Designing a nanobody against a PemK/MazF family toxin

The target was a PemK/MazF family toxin from a type II toxin-antitoxin system of Betaproteobacteria. Its binding site combined strands, loops and short helical stretches, with hydrophobic residues lying beside charged and polar ones. The binder was a 123-residue nanobody. All structures and binding outcomes described here were computed, not measured.

Target sequence: MYEAGSIVLIPFPFSDLSSSKRRPVLMLTTADARNDFIAMPLTSKPQPSPSLALTAGPLPEGGHLPLASWIKTDTAFSLSTTQVIKTLGRISEENRIYCVQQFCRYLRQGR

Starting nanobody: QVQLQESGGGLVQAGSSLRLACAATGSTSSVSYYGWYRQAPGKQRGMVAIIARDGDTDYADSVKGRFTISRDNAKNTVYLQMNSLKPEDTATYYCHANIWRRFHRIYYSDNYWGQGTQVTVSS

Predicted complex (target, then binder):
Amino acid sequence: MYEAGSIVLIPFPFSDLSSSKRRPVLMLTTADARNDFIAMPLTSKPQPSPSLALTAGPLPEGGHLPLASWIKTDTAFSLSTTQVIKTLGRISEENRIYCVQQFCRYLRQGR
Amino acid sequence: QVQLQESGGGLVQAGSSLRLACAATGSTSSVSYYGWYRQAPGKQRGMVAIIARDGDTDYADSVKGRFTISRDNAKNTVYLQMNSLKPEDTATYYCHANIWRRFHRIYYSDNYWGQGTQVTVSS
Repeated sequence: MYEAGSIVLIPFPFSDLSSSKRRPVLMLTTADARNDFIAMPLTSKPQPSPSLALTAGPLPEGGHLPLASWIKTDTAFSLSTTQVIKTLGRISEENRIYCVQQFCRYLRQGR
Repeated sequence: QVQLQESGGGLVQAGSSLRLACAATGSTSSVSYYGWYRQAPGKQRGMVAIIARDGDTDYADSVKGRFTISRDNAKNTVYLQMNSLKPEDTATYYCHANIWRRFHRIYYSDNYWGQGTQVTVSS
């Protein structure tokens, strides 16, 4: 059920990332044998680079995004599938790969 | 770092109420939120209710209006009041504690679980 590229809702990690108590995150990986996955946060606040903007509405691989959002591609979460409240939908494989590449670029800069 | 012990499970008839308790010990001041999760045979463990440090709560749709999560900060105990129980509520109920941690741009959590308490609702 939880595939890489899925956008899922989790309990909020920090109030400064969003005004919402439930936070959407993009799954960069599927769950491993311990039910853990790597994710990036979404926010409804416009973000400068590195980020990926998503429009509200239907998602390419199914589901629906209720608000225009930005994926923060310099920020990573390590999460368990047990923390997932619900699945909103799934982005394209192209966009998932783009997010991975942006994070790798960020890491390569050594900042 | 956090130990959780559930109590209060049992066998009850449909329409009955039960109150689960979860005693937390250890690094409890660091806990970001507590939750109750449940797992029926052949199903994945799923969220039932969570309560954040600020007292805000959230519930699975299937239990909204019937279940109430609360906590007593002085006793480090989290409760789940379960009213109007149905056979589909039958599951092992697990107490959960989450501690959010951050290192620069990397966020992760430590998740702690109790051993579980069985709730069985007969028709």

Residues are numbered sequentially along each chain, not by an antibody scheme. Each round changed the parent, meaning the best design up to that point.

Round 1. As a variant of the parent, S109H was a weaker predicted binder. S109, in the nanobody's CDR3, had hydrogen-bonded to target Q83. The variant could not be placed reliably on the target, so histidine's contacts were unknown, but its ring may have been too bulky for the position.

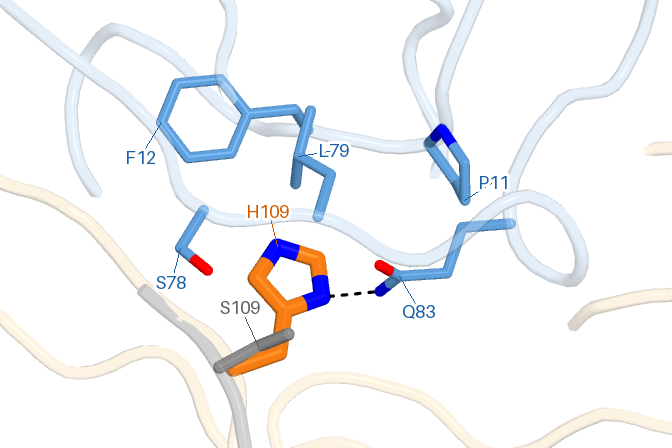
S109H near target S78, L79 and Q83, with the old side chain in gray, the new one in orange and target residues in blue. Only one of the repeated predictions is pictured each time, with dashes for its possible hydrogen bonds; some don't hold up in repeat predictions, and the text doesn't count them.

Round 2. Grafting Y107H and Y108D onto the parent greatly loosened its predicted grip. In CDR3, Y107 had packed against target F14, T75 and F77 and made backbone hydrogen bonds with A76 and S78, while Y108 only grazed S78. No dependable pose emerged. Losing tyrosine's packing at 107 was a plausible cause, although the two changes could not be separated.

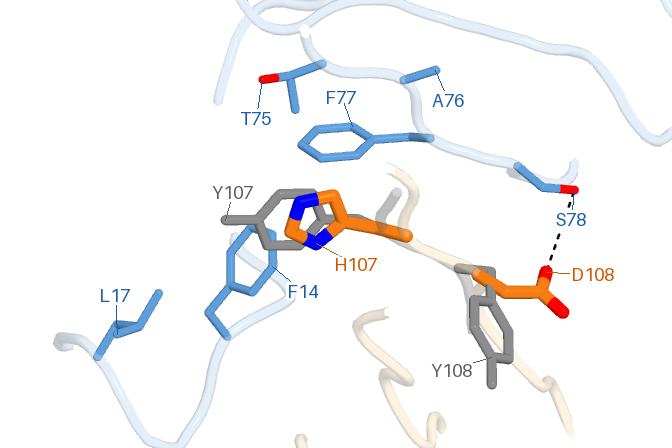
Y107H and Y108D near target F14, T75, A76, F77 and S78.

Round 3. By the model's reckoning, the A52S variant bound about as well as the parent, which was kept. Neither alanine nor serine at this CDR2 position touched the target consistently, so the added hydroxyl apparently mattered little.

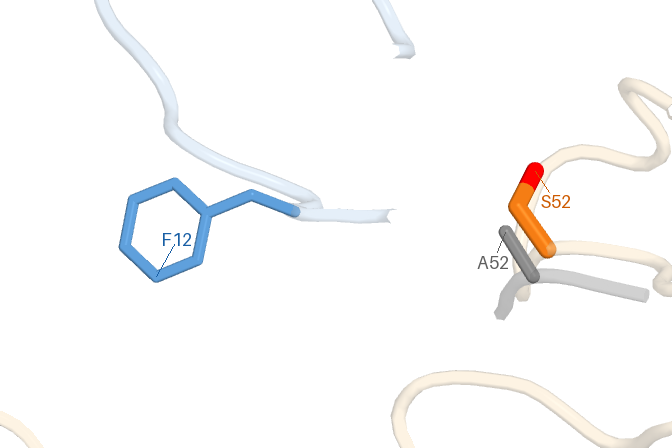
A52S near target F12.

Round 4. I50E was expected to weaken binding severely. I50, in CDR2, had rested against target P11, and the variant had no well-defined binding mode. Glutamate probably suited this spot poorly because a proline ring offers nothing to compensate a buried charge.

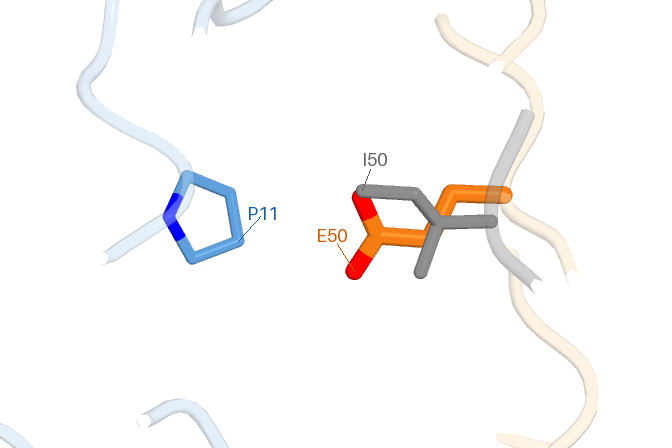
I50E near target P11.

Round 5. Carrying I106R, the nanobody was predicted to bind far more weakly than the parent. The CDR3 isoleucine had packed against target F103. The variant's position on the target was uncertain, but a long, charged side chain was presumably a poor substitute in that hydrophobic contact.

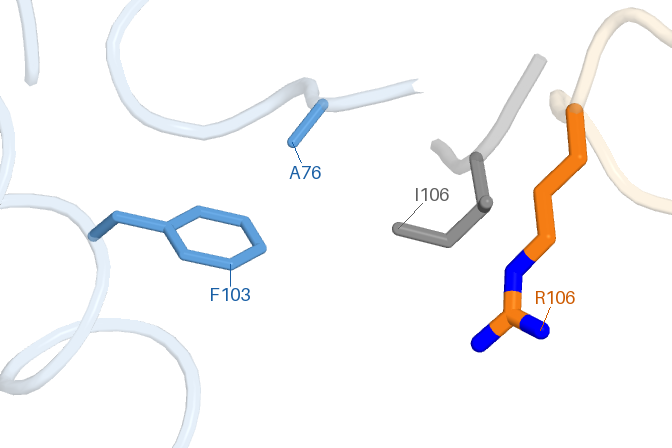
I106R near target A76 and F103.

Round 6. H104G gave a variant with about the same predicted binding as the parent, and was not adopted. Neither residue at this CDR3 position made a lasting target contact, which may explain the tolerance. Nearby, the binder's Y107 lost its packing on target F14 without evident cost.

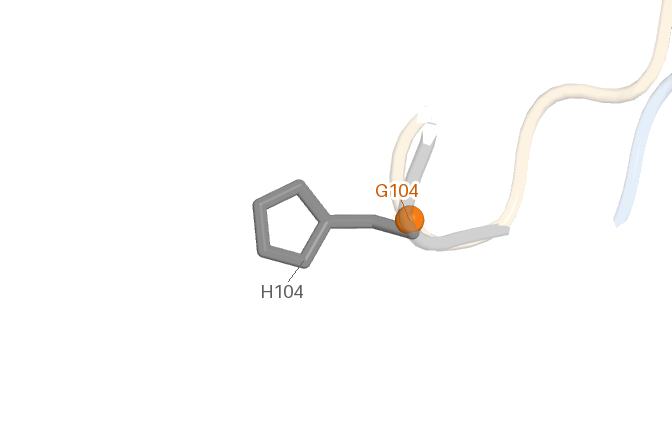
H104G, with no target residue close enough to be drawn.

Round 7. Introducing R105K improved the predicted grip, and this variant became the parent. Like arginine, the CDR3 lysine formed a salt bridge with target D74, packed against target D74 and Y106, and made a backbone hydrogen bond with A76. Both side chains offered the positive charge that complements aspartate, and the unchanged contacts did not explain the gain.

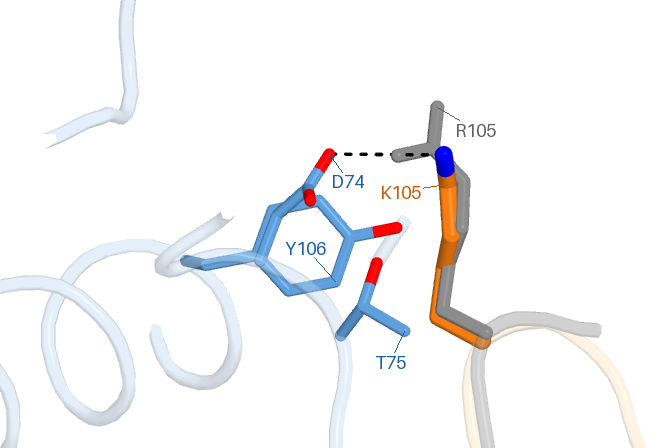
R105K near target D74, T75 and Y106.

Round 8. The model rated the S32G variant a weaker binder than the parent. Serine and glycine at this CDR1 position both merely brushed target P13. Elsewhere, the binder's Y37 gained a hydrogen bond to the backbone of target T82, but Y59 lost its backbone hydrogen bond to target R22 and K105 lost its packing on target Y106. Glycine's flexibility may have let the nanobody shift.

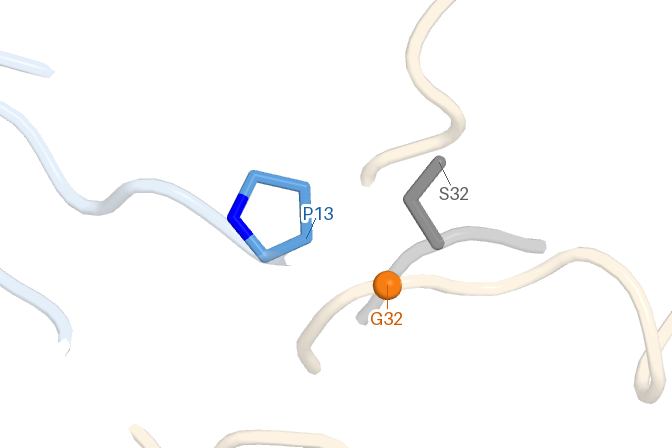
S32G near target P13.

Round 9. W100L and H104Q together were expected to weaken binding. The broad ring of W100, in CDR3, had covered target I10, F12, P13, F77 and L79, whereas leucine reached only F12 and F14. Position 104 still had no stable contact, and the binder's Y33 gained a hydrogen bond to target Q83. Reduced hydrophobic coverage might have contributed, but neither change was tested alone.

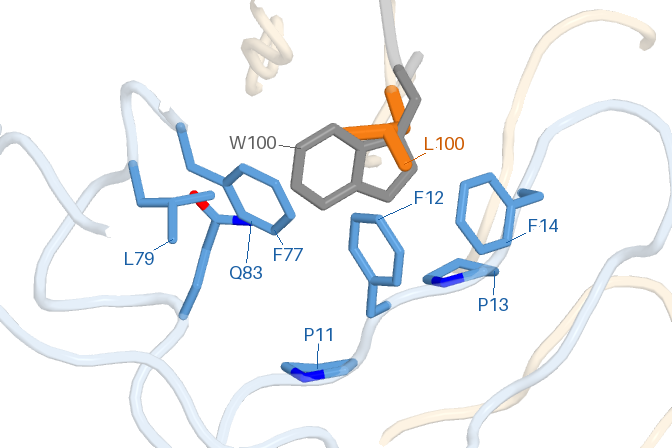
W100L near target F12, P13, F14, F77 and L79.

Round 10. Carrying D56P and W100L, the nanobody was predicted to bind much like the parent, which stayed in place. Proline at CDR2 position 56 packed against target K21, as aspartate had, and L100 again touched only F12 and F14. The binder's S32 gained packing on target F14, and Y33 gained a hydrogen bond to target Q83 as S109 lost one. Either D56P offset a cost of leucine, or H104Q had contributed to the preceding loss.

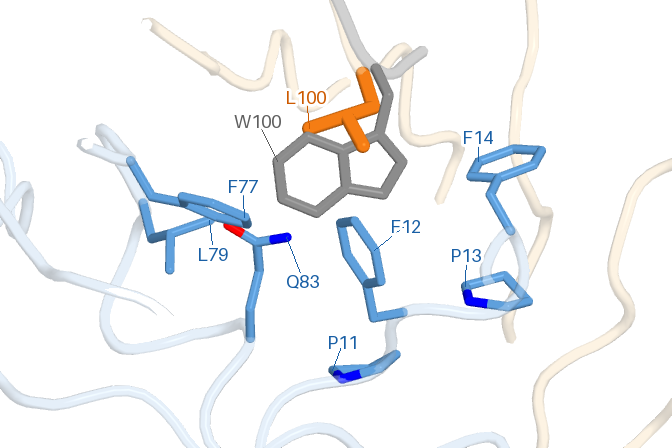
W100L near target F12, P13, F14, F77 and L79.

Round 11. With S32N and D58I, the variant was a stronger predicted binder and became the parent. Where serine had only brushed target P13, N32 hydrogen-bonded to the backbone of F12. In CDR2, I58 gave up aspartate's salt bridge with target R22 but packed against P11, F12, K21 and R22.

The binder's Y33 and I50 also gained packing on target F12, and Y37 bonded to the T82 backbone, while its Y33, M47 and Y59 lost contacts with target P13, I85 and R22, respectively. A hydrophobic cluster around F12 may have outweighed these losses, although neither change could be credited alone.

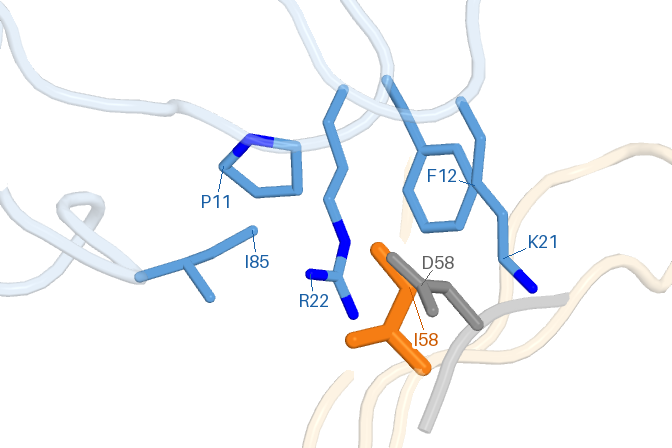
D58I near target P11, F12, K21, R22 and I85.

Round 12. Grafting S109H onto this parent loosened its predicted grip. Histidine kept the hydrogen bond to target Q83 and packed against L79 and Q83, but serine's backbone hydrogen bond with target S78 was gone. Together with round 1, this suggested that a small side chain let CDR3 lie closer to the target strand.

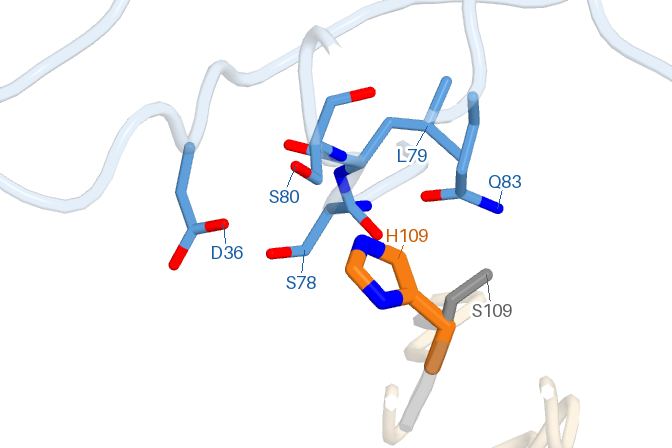
S109H near target S78, L79, S80 and Q83.

Round 13. By the model's reckoning, the variant with A52V and Y107V bound far more weakly than the parent. A52 now packed against target F12, whereas valine only skimmed P13 and K21. The binder's N32, Y33 and I50 also lost their F12 contacts. V107 kept its backbone bonds and packing on target F77 but no longer reached F14 or T75. Crowding at 52, lost packing at 107, or both could have been responsible.

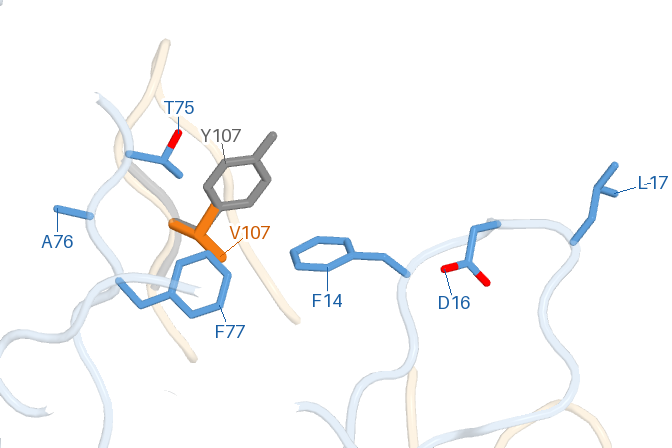
Y107V near target F14, T75, A76 and F77.

Round 14. I58Q was expected to weaken binding sharply. Glutamine hydrogen-bonded to target R22 and the S20 backbone, but of isoleucine's packing partners it kept only K21. The binder's N32 and D56 lost contacts with target F12, and Y37 lost its bond to T82. The new polar bonds apparently could not replace hydrophobic packing against P11 and F12.

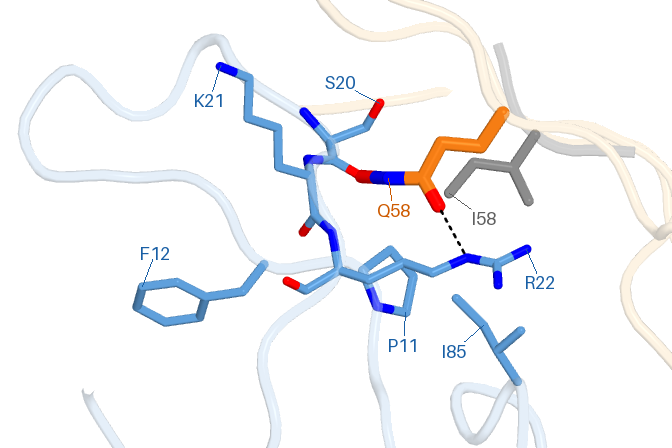
I58Q near target P11, F12, S20, K21 and R22.

Round 15. Carrying Y107L, the nanobody was a far weaker predicted binder than the parent. Leucine still packed against target F14 and F77 and kept the backbone bond with S78, but lost T75 and the bond with A76. The binder's K105 also lost its packing on target D74 and its own backbone bond with A76. Hydrophobicity alone seemed insufficient: tyrosine's length and shape probably held this stretch of CDR3 in place.

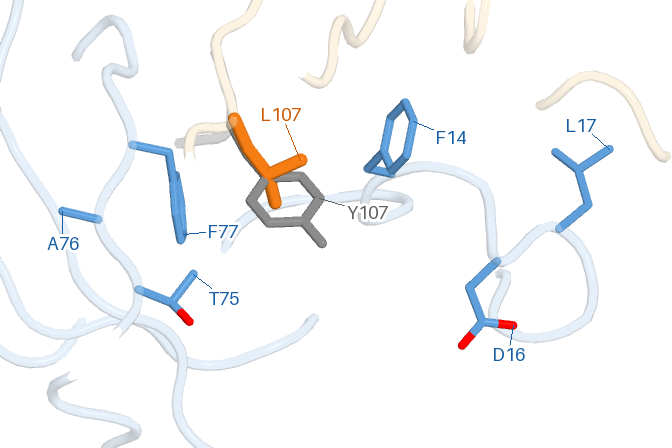
Y107L near target F14, T75, A76 and F77.

Round 16. As a variant of the parent, Y108M was a stronger predicted binder and was carried forward. Tyrosine had by now packed against target S78, which methionine hardly touched, while the neighbouring S109 gained packing on target L79. A slimmer, flexible side chain may have let CDR3 settle, but the contacts gave only a thin explanation.

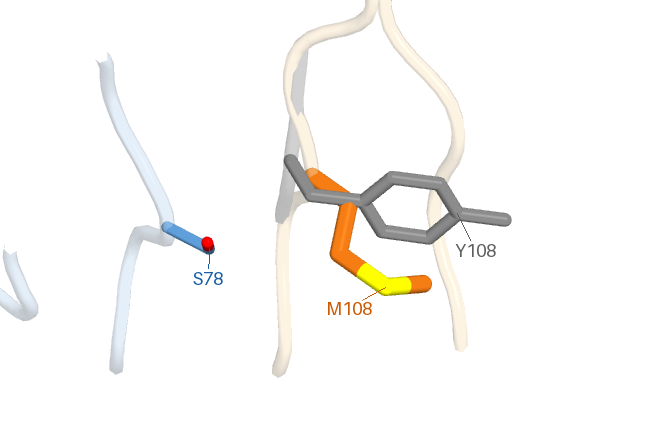
Y108M near target S78.

Round 17. Grafting I58D and Y107H onto the parent greatly loosened its predicted grip. Aspartate restored the salt bridge with target R22 but gave up isoleucine's packing, and the binder's N32, Y33 and I50 lost their contacts with target F12. H107 kept its backbone bonds and packing on target F77, but lost tyrosine's packing on F14, L17 and T75 and its hydrogen bond to D16. Both changes probably hurt, since single replacements at each position had also done so.

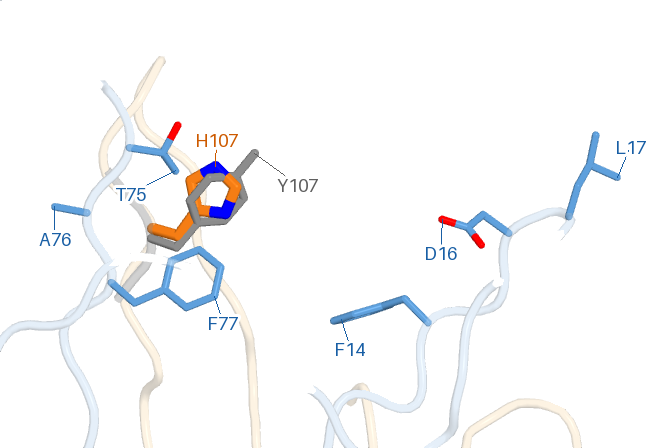
Y107H near target F14, D16, L17, T75 and F77.

The best design came from round 16 and carried S32N, D58I, R105K and Y108M. It was predicted to bind far better than the starting nanobody, with moderate confidence in the modelled interface.

Final nanobody: QVQLQESGGGLVQAGSSLRLACAATGSTSSVNYYGWYRQAPGKQRGMVAIIARDGDTIYADSVKGRFTISRDNAKNTVYLQMNSLKPEDTATYYCHANIWRRFHKIYMSDNYWGQGTQVTVSS

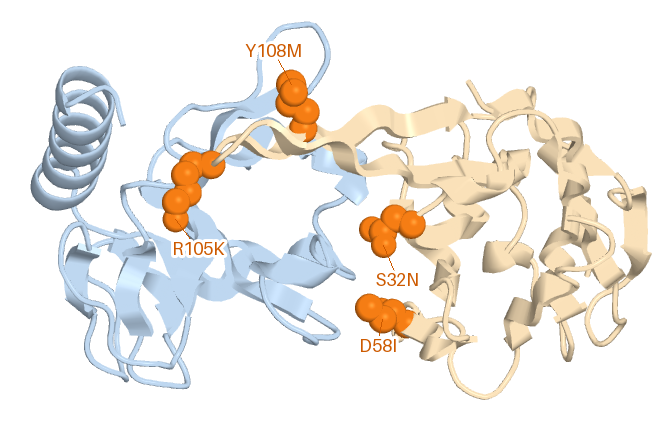
The final complex, with the target in pale blue, the binder in pale orange and the side chains that differ from the start as orange spheres.

The predictions favored a binder that engaged two neighbouring parts of this target. Around target P11 and F12, they favored hydrophobic side chains at binder positions 50 and 58, supported by Y33, a small residue at 52 and a hydrogen bond from N32. W100 spanned this patch and target F77 and L79, although the evidence that it had to be tryptophan was mixed.

Along target residues 74 to 79, the predictions favored CDR3 backbone pairing, with lysine at binder position 105 facing D74, isoleucine rather than arginine at 106, tyrosine at 107, methionine at 108 and a small serine at 109. They disfavored charge at 50, polar residues at 58, glycine at 32, histidine at 109 and smaller replacements for Y107.